The target is a Fur family ferric uptake regulator from Leptolyngbya.

Target sequence: MRSKAMATQTRQTRGQVKVLEVLRQSQQPISAQTLFAELRQRDQPLGLATIYRALEALKREGLVQSRVTPQGEALYTVVADDHRHFMTCLRCGTSTPLETCPFETLEQQWRQSQTFQLYYHTLELFGICWLCQNNS

Starting minibinder sequence: NRHGIRYEVEYRKISKELSDLVVRFYDEDGTILAAVQLALKPDSEEVVRRLAEQIADTGIEYLNELLDQ

Backbone model:
Amino acid sequence: MRSKAMATQTRQTRGQVKVLEVLRQSQQPISAQTLFAELRQRDQPLGLATIYRALEALKREGLVQSRVTPQGEALYTVVADDHRHFMTCLRCGTSTPLETCPFETLEQQWRQSQTFQLYYHTLELFGICWLCQNNS
Amino acid sequence: NRHGIRYEVEYRKISKELSDLVVRFYDEDGTILAAVQLALKPDSEEVVRRLAEQIADTGIEYLNELLDQ
Repeated sequence: MRSKAMATQTRQTRGQVKVLEVLRQSQQPISAQTLFAELRQRDQPLGLATIYRALEALKREGLVQSRVTPQGEALYTVVADDHRHFMTCLRCGTSTPLETCPFETLEQQWRQSQTFQLYYHTLELFGICWLCQNNS
Repeated sequence: NRHGIRYEVEYRKISKELSDLVVRFYDEDGTILAAVQLALKPDSEEVVRRLAEQIADTGIEYLNELLDQ
């Protein structure tokens, strides 16, 4: 019943800004450990716990997304406005946007029902890209 | 399920305000075909299970059609 207190975060913290800057410049998804190392190399170190808290907040705000690999590692990227759906090459790791996603309709249904609070969804398909197929 | 697609569900509560629900799809040989992730506020096991089932059903249908060419 007391929902008023949870509406208190109105702007990005210093740590969130640092994390977002690294992710915006990254050409590929990176782990929190890679973020940690990259920030140290830039002489802008953040503790790992601070990085995880920043990533959590940025995910809730829709500015960052993550995927969890089969090995359980979380990889993070900046959310492109219209690119939460990708095809990823199993050989080289290159990702390209997908044009359509069947889960967009399901997401719309979930948001209309208001039975739980969804922040976002992602879809990643896996295959072998044209270049890797031709390097046999 | 004409292509024998299998799936696995992973749910991780990260904090009071954030959880990840991941459904991964595999072919008969165990090669990953797709992963769907929801970022959501932590919720009951029943809600999470229902969401996972909806994702799995939609994903299997989608992937079967995709593999049919």

All structures and outcomes here are computed predictions, and none has been confirmed by experiment.

In the binder's second strand, Ser19 has no steady target contact and Val22 only grazes the target's Val68. How is predicted binding affected by p.Ser19Gly + p.Val22Ile?

Positively, and this design becomes the current lead. Gly19 makes no lasting contact, while Ile22 packs against Val68. Its extra carbon probably improves the hydrophobic fit, although neither substitution is tested alone.

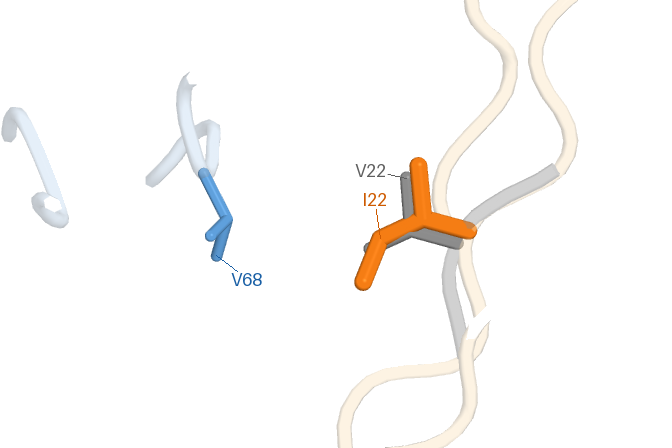
The site of p.Val22Ile with the target's Val68, showing the old side chain in gray, the new in orange and the target in blue. These views use one predicted model apiece and draw its polar contacts as dashes; the text counts only contacts that most of the models share.

The binder's Ser15 hydrogen-bonds to the target's Glu56. In the binder's helix, Gln54 contacts the target's Leu106 and hydrogen-bonds to Trp110, while Gly59 brushes Phe103. Is p.Ser15Pro + p.Gln54Leu + p.Gly59Phe a predicted improvement or regression over the current lead?

A regression. Phe59 reaches the target's Phe103, Leu123 and Leu125, but Pro15 and Leu54 hardly touch their partners. Losing their hydrogen bonds may outweigh the added packing.

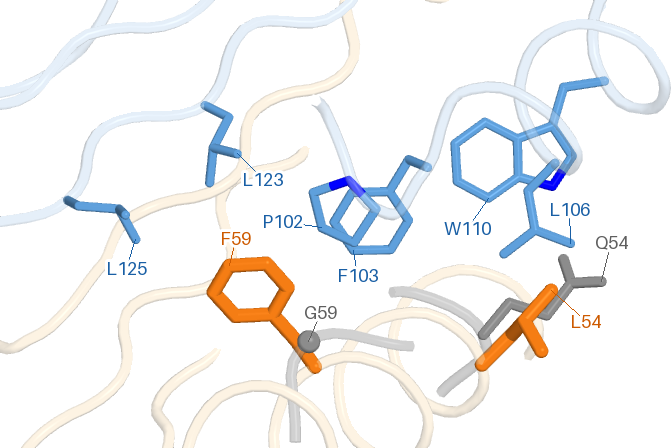
The sites of p.Gly59Phe and p.Gln54Leu, with target residues including Phe103, Leu106, Trp110, Leu123 and Leu125.

In the binder's third strand, Gln37 hydrogen-bonds to the target's Ser66 and Val68 and pairs backbones with Thr122; Ala39 pairs with Tyr119 and Tyr120. Does p.Gln37His + p.Ala39Pro render the binder less effective in the prediction?

Yes, less effective. His37 keeps only the backbone pairing. Pro39, which lacks a backbone NH, loses the bond to Tyr120. Either loss could loosen the joined strands.

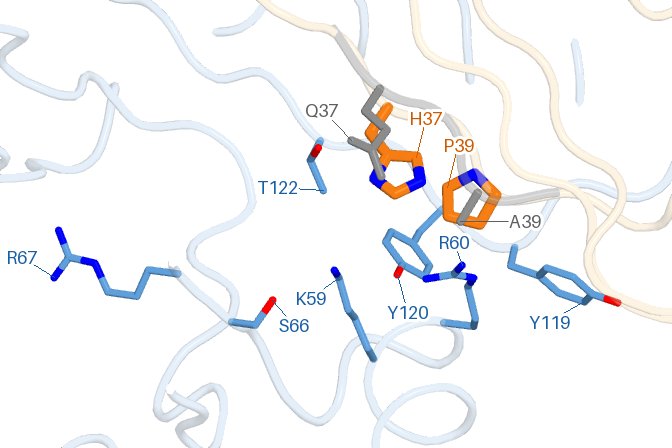
The sites of p.Gln37His and p.Ala39Pro, with target residues including Ser66, Tyr119, Tyr120 and Thr122.

The binder's Ser15 and Arg50 hydrogen-bond to the target's Glu56 and Thr115, respectively, and its Leu33 pairs backbones with Phe126. How is modelled binding affected by p.Ser15Arg + p.Leu33Ile + p.Arg50Trp?

Negatively. Arg15 forms a salt bridge with Glu56, and Ile33 preserves the pairing. Trp50 leans on the target's Trp110 but gives up the Thr115 bond, a possible cost that the new contacts do not seem to repay.

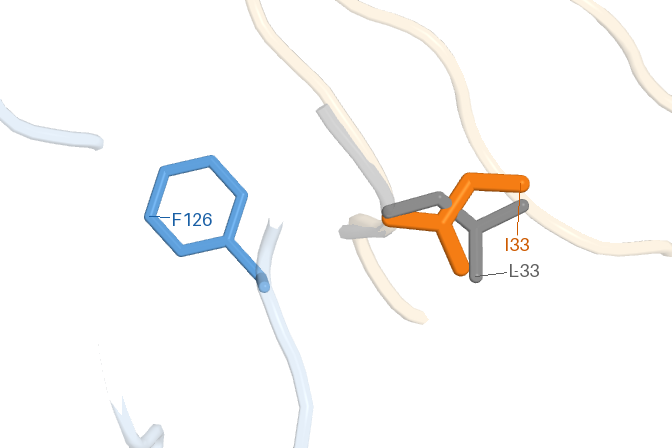
The site of p.Leu33Ile with the target's Phe126.

The binder's Ala35 pairs backbones with the target's Glu124, while its Ile14, Lys16 and Glu53 have no steady partners. For computed binding, is p.Ile14Glu + p.Lys16Pro + p.Ala35Ile + p.Glu53Arg an improvement or a regression?

An improvement, and the current lead takes on all four substitutions. Ile35 keeps the pairing and adds packing against the target's Pro70 and Phe126, while the others make no steady contact. A branched, strand-favoring side chain filling this nonpolar patch is a plausible explanation, though it is not isolated.

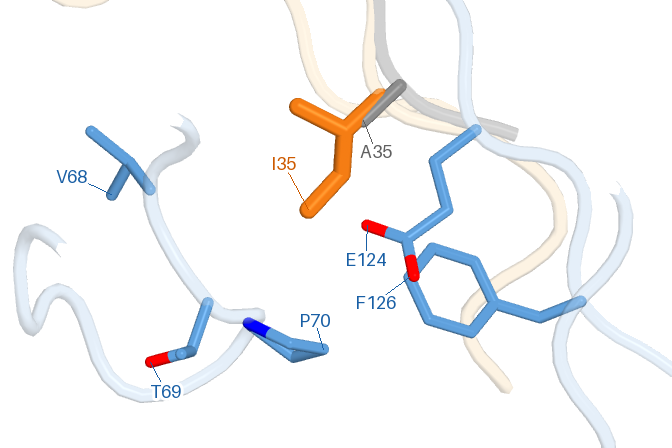
The site of p.Ala35Ile with the target's Val68, Thr69, Pro70, Glu124 and Phe126.

The binder's Ala39 sits against the target's Tyr119 and Tyr120, its Gln54 hydrogen-bonds to Trp110, and its Tyr62 rests on Pro102 and Leu125. Is p.Ala39Lys + p.Gln54Leu + p.Tyr62Ser expected to make binding less effective?

Yes, far less effective. Lys39 keeps its backbone bonds but brings positive charge near the target's Lys59. Leu54 shifts to the target's Gln109, and Ser62 to Phe103. Repulsion, a missing hydrogen bond and lost aromatic packing may all contribute.

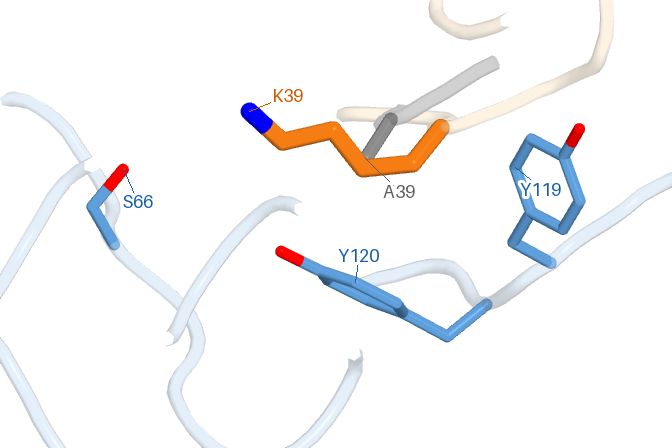
The site of p.Ala39Lys with the target's Ser66, Tyr119 and Tyr120.

Along the binder's third strand, Ile35 packs against the target's Pro70 and Phe126, Gln37 bonds to Ser66 and Val68, and Lys41 lies against Gln117 and Tyr119. What does p.Ile35Lys + p.Gln37His + p.Lys41Gly do to predicted binding?

It weakens it. Lys35 trades its packing for a salt bridge with the target's Glu124, His37 touches Tyr120 but again loses glutamine's side-chain bonds, and Gly41 has no side chain to pack. Backbone pairing survives at all three positions, suggesting that the side chains matter too.

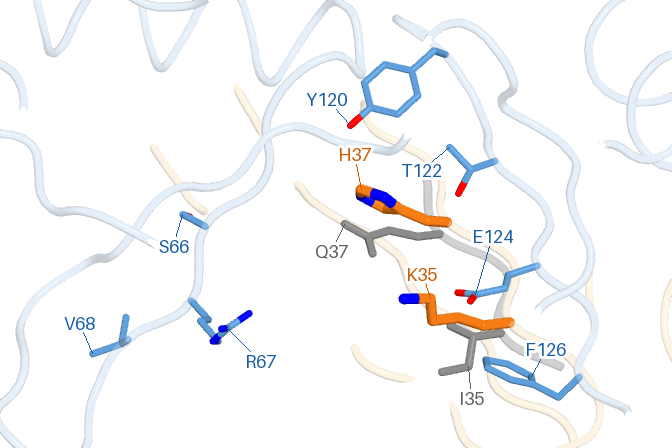
The sites of p.Gln37His and p.Ile35Lys, with target residues including Ser66, Val68, Glu124 and Phe126.

The binder's loop residue Thr31 skims the target's Leu90, and its helical Glu45 and Glu61 have no steady target contact. Is p.Thr31Val + p.Glu45Met + p.Glu61Ala a predicted improvement or regression?

An improvement, so this design is now the current lead. Val31 still only skims Leu90, and Met45 and Ala61 find no partner, so their contacts do not explain the gain. Any benefit may be indirect: the binder's Leu18 now reaches the target's Arg60, and its Asp43 pairs backbones with Thr115.

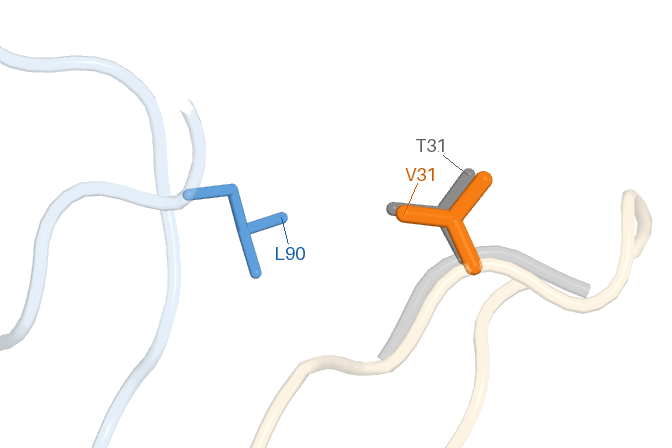
The site of p.Thr31Val with the target's Leu90.

The binder's Arg12 hydrogen-bonds to the backbone of the target's Gly72, its Val47 packs against Phe116, and its Arg50 bonds to Thr115. Does p.Arg12Lys + p.Val47Phe + p.Arg50Lys render the binder less effective in the model?

Yes, less effective. Phe47 touches both Thr115 and Phe116, but neither lysine holds a steady contact. Charge is conserved, so arginine's reach and hydrogen-bonding geometry may be what is missing.

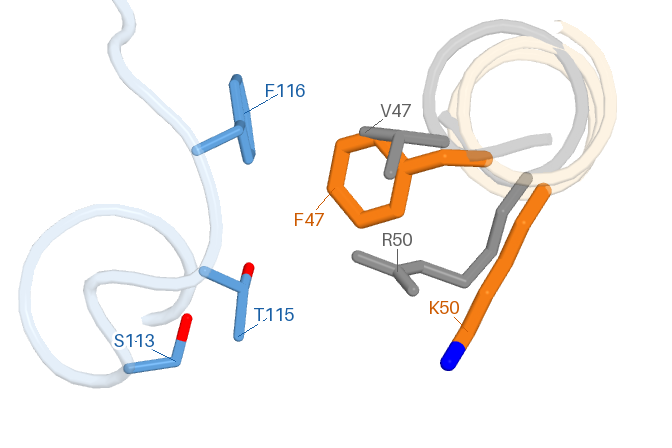
The sites of p.Val47Phe and p.Arg50Lys with the target's Ser113, Thr115 and Phe116.

The binder's Leu18 nestles among the target's Glu56, Lys59, Arg60 and Tyr119. Its Glu17 lies against Arg60, and its Lys41 against Tyr119. How is computed binding affected by p.Glu17Asp + p.Leu18Ala + p.Lys41Tyr?

Very negatively. Asp17 and Tyr41 preserve their predecessors' contacts, whereas Ala18 keeps only a faint touch on Tyr119. The likeliest cause is the space left where leucine covered that ring and the nonpolar stems of the charged side chains.

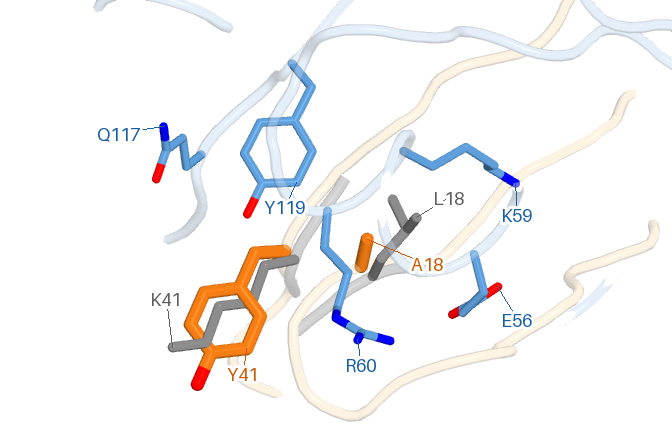
The sites of p.Leu18Ala and p.Lys41Tyr with the target's Glu56, Lys59, Arg60, Gln117 and Tyr119.

With the binder's Leu18 in that same niche, its Asp43 paired with the target's Thr115 and its Ile55 against Phe103 and Trp110, is p.Leu18Ala + p.Asp43Leu + p.Ile55Val a predicted improvement or regression?

A regression. Val55 keeps both aromatic partners, but Leu43 leaves Thr115 for the target's Phe116, and Ala18 merely brushes Glu56. This strengthens the case for bulk at binder position 18 without isolating it.

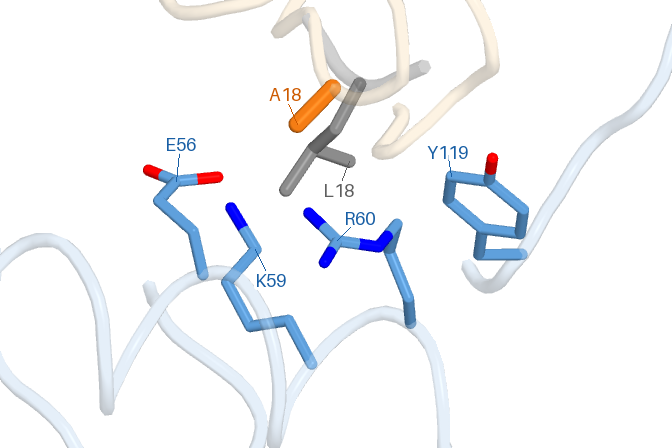
The site of p.Leu18Ala with the target's Glu56, Lys59, Arg60 and Tyr119.

The current lead still has Leu18 against the target's Glu56, Lys59, Arg60 and Tyr119, and Asp43 against Thr115. Is p.Leu18Ile + p.Asp43Glu expected to make the binder less effective?

No, about equally effective, and the current lead stays. Both new residues reproduce the old contacts. Isoleucine apparently supplies the nonpolar bulk that alanine lacks.

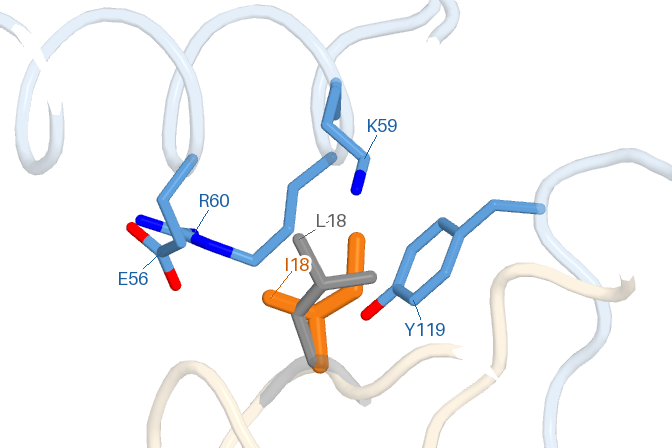
The site of p.Leu18Ile with the target's Glu56, Lys59, Arg60 and Tyr119.

The binder's Glu17 rests on the target's Arg60, its Leu38 on Trp110, Leu118 and His121, and its Leu51 on Trp110 and Phe116. How is modelled binding affected by p.Glu17Gly + p.Leu38Ile + p.Leu51Tyr?

Negatively. Gly17 loses Arg60, and Ile38 loses His121. Tyr51 retains its packing and adds a hydrogen bond to the target's Thr115, but the binder's Asp43 stops pairing with that residue. Thinner packing and a disturbed loop could both be responsible.

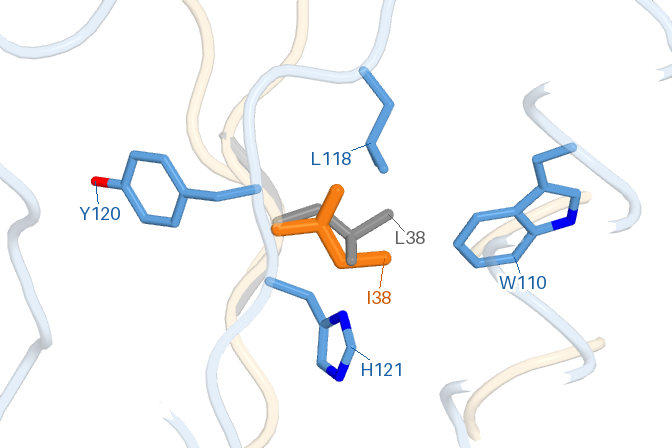
The site of p.Leu38Ile with the target's Trp110, Leu118, Tyr120 and His121.

The binder's Glu17 also bonds through its backbone to the target's Tyr119, while its Glu8, Asp27 and Glu28 lack steady contacts. Is p.Glu8Val + p.Glu17Leu + p.Asp27Ser + p.Glu28Arg a predicted improvement or regression?

Neither; it performs on par and is not carried forward. Leu17 keeps the backbone bond and the packing on the target's Arg60, and the other three remain unengaged. Negative charge therefore seems dispensable at binder position 17.

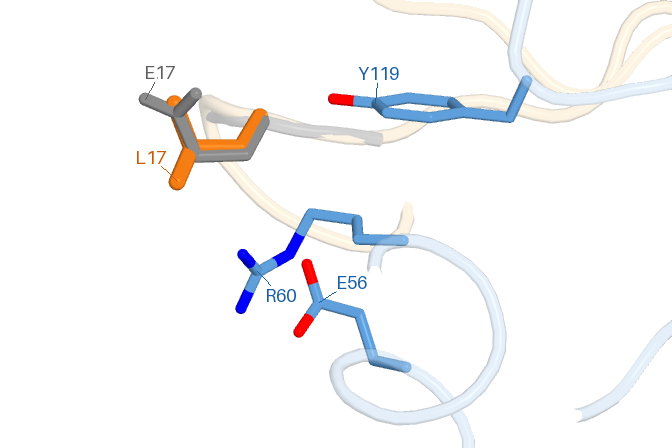
The site of p.Glu17Leu with the target's Glu56, Arg60 and Tyr119.

The binder's Glu17 touches the target's Arg60, its Asp20 forms a salt bridge with Lys59, its Leu33 pairs with Phe126, and its Tyr62 covers Pro102 and Leu125. Does p.Glu17Asp + p.Asp20Asn + p.Leu33Phe + p.Tyr62His make predicted binding less effective?

Yes, less effective. Phe33 preserves the pairing, but neutral Asn20 forfeits the salt bridge, His62 loses Leu125, and Asp17 this time misses Arg60. These losses probably add up.

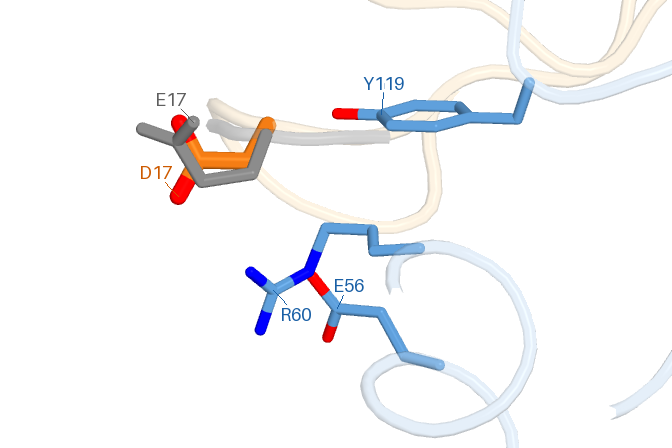
The site of p.Glu17Asp with the target's Glu56, Arg60 and Tyr119.

The binder's Ile32 packs against the target's Pro70, Leu90 and Phe126, while its Glu17 meets Arg60, its Leu33 pairs with Phe126, and its Leu51 meets Trp110 and Phe116. How is computed binding affected by p.Glu17Lys + p.Ile32Val + p.Leu33Arg + p.Leu51Tyr?

Negatively. Lys17 places positive charge beside Arg60, and Val32 no longer reaches Leu90. Arg33 and Tyr51 keep the old contacts, but the binder's Asp43 again lets go of the target's Thr115. Repulsion and crowding by tyrosine are both plausible causes.

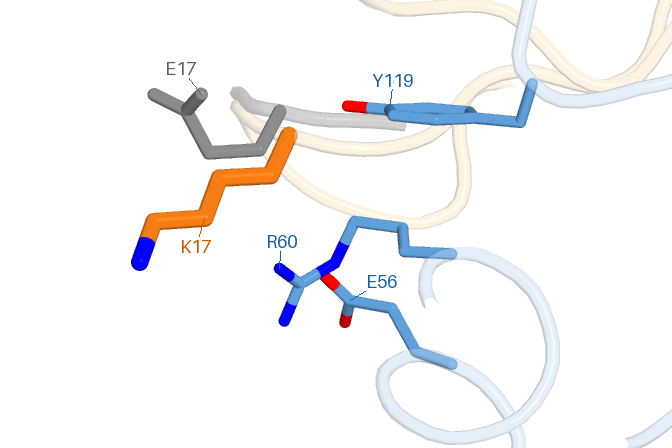
The site of p.Glu17Lys with the target's Glu56, Arg60 and Tyr119.

The best design overall, predicted to bind far better than the start and with a confidently modelled interface, carries p.Ile14Glu + p.Lys16Pro + p.Ser19Gly + p.Val22Ile + p.Thr31Val + p.Ala35Ile + p.Glu45Met + p.Glu53Arg + p.Glu61Ala.

Final sequence: NRHGIRYEVEYRKESPELGDLIVRFYDEDGVILAIVQLALKPDSMEVVRRLARQIADTGIAYLNELLDQ

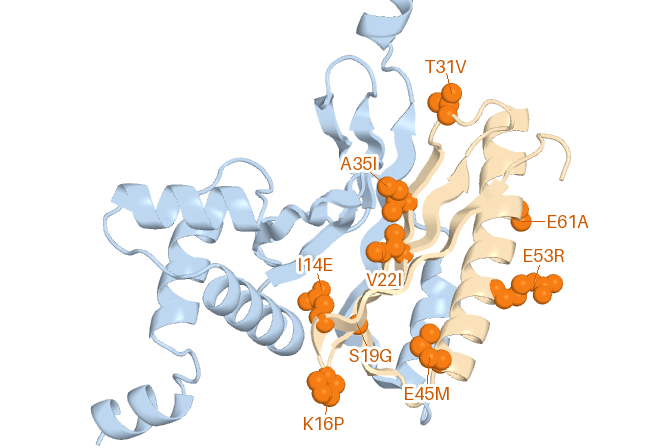
The whole final complex, with the target in pale blue, the binder in pale orange and side chains that differ from the start as orange spheres.

The predictions favor a binder whose residues 33 to 41 pair with the target strand running from Gln117 to Phe126, with glutamine at 37 and a small alanine at 39. They favor isoleucines at binder positions 22, 32 and 35 over the target's Val68, Pro70 and Phe126, and leucine or isoleucine at 18 against Tyr119. The binder's Leu38, Leu51, Ile55 and Tyr62 cover the nonpolar surface that includes the target's Phe103, Trp110, Phe116 and Leu125.

Among polar contacts, the predictions favor keeping the binder's Glu14 and Asp20 near the target's Lys59, along with the hydrogen bonds from its Arg12, Ser15, Arg50 and Gln54. They disfavor proline in the paired strand, alanine at 18, histidine at 37, tyrosine at 51, and positive charge beside the target's Lys59 or Arg60, although each of these appears only alongside other substitutions.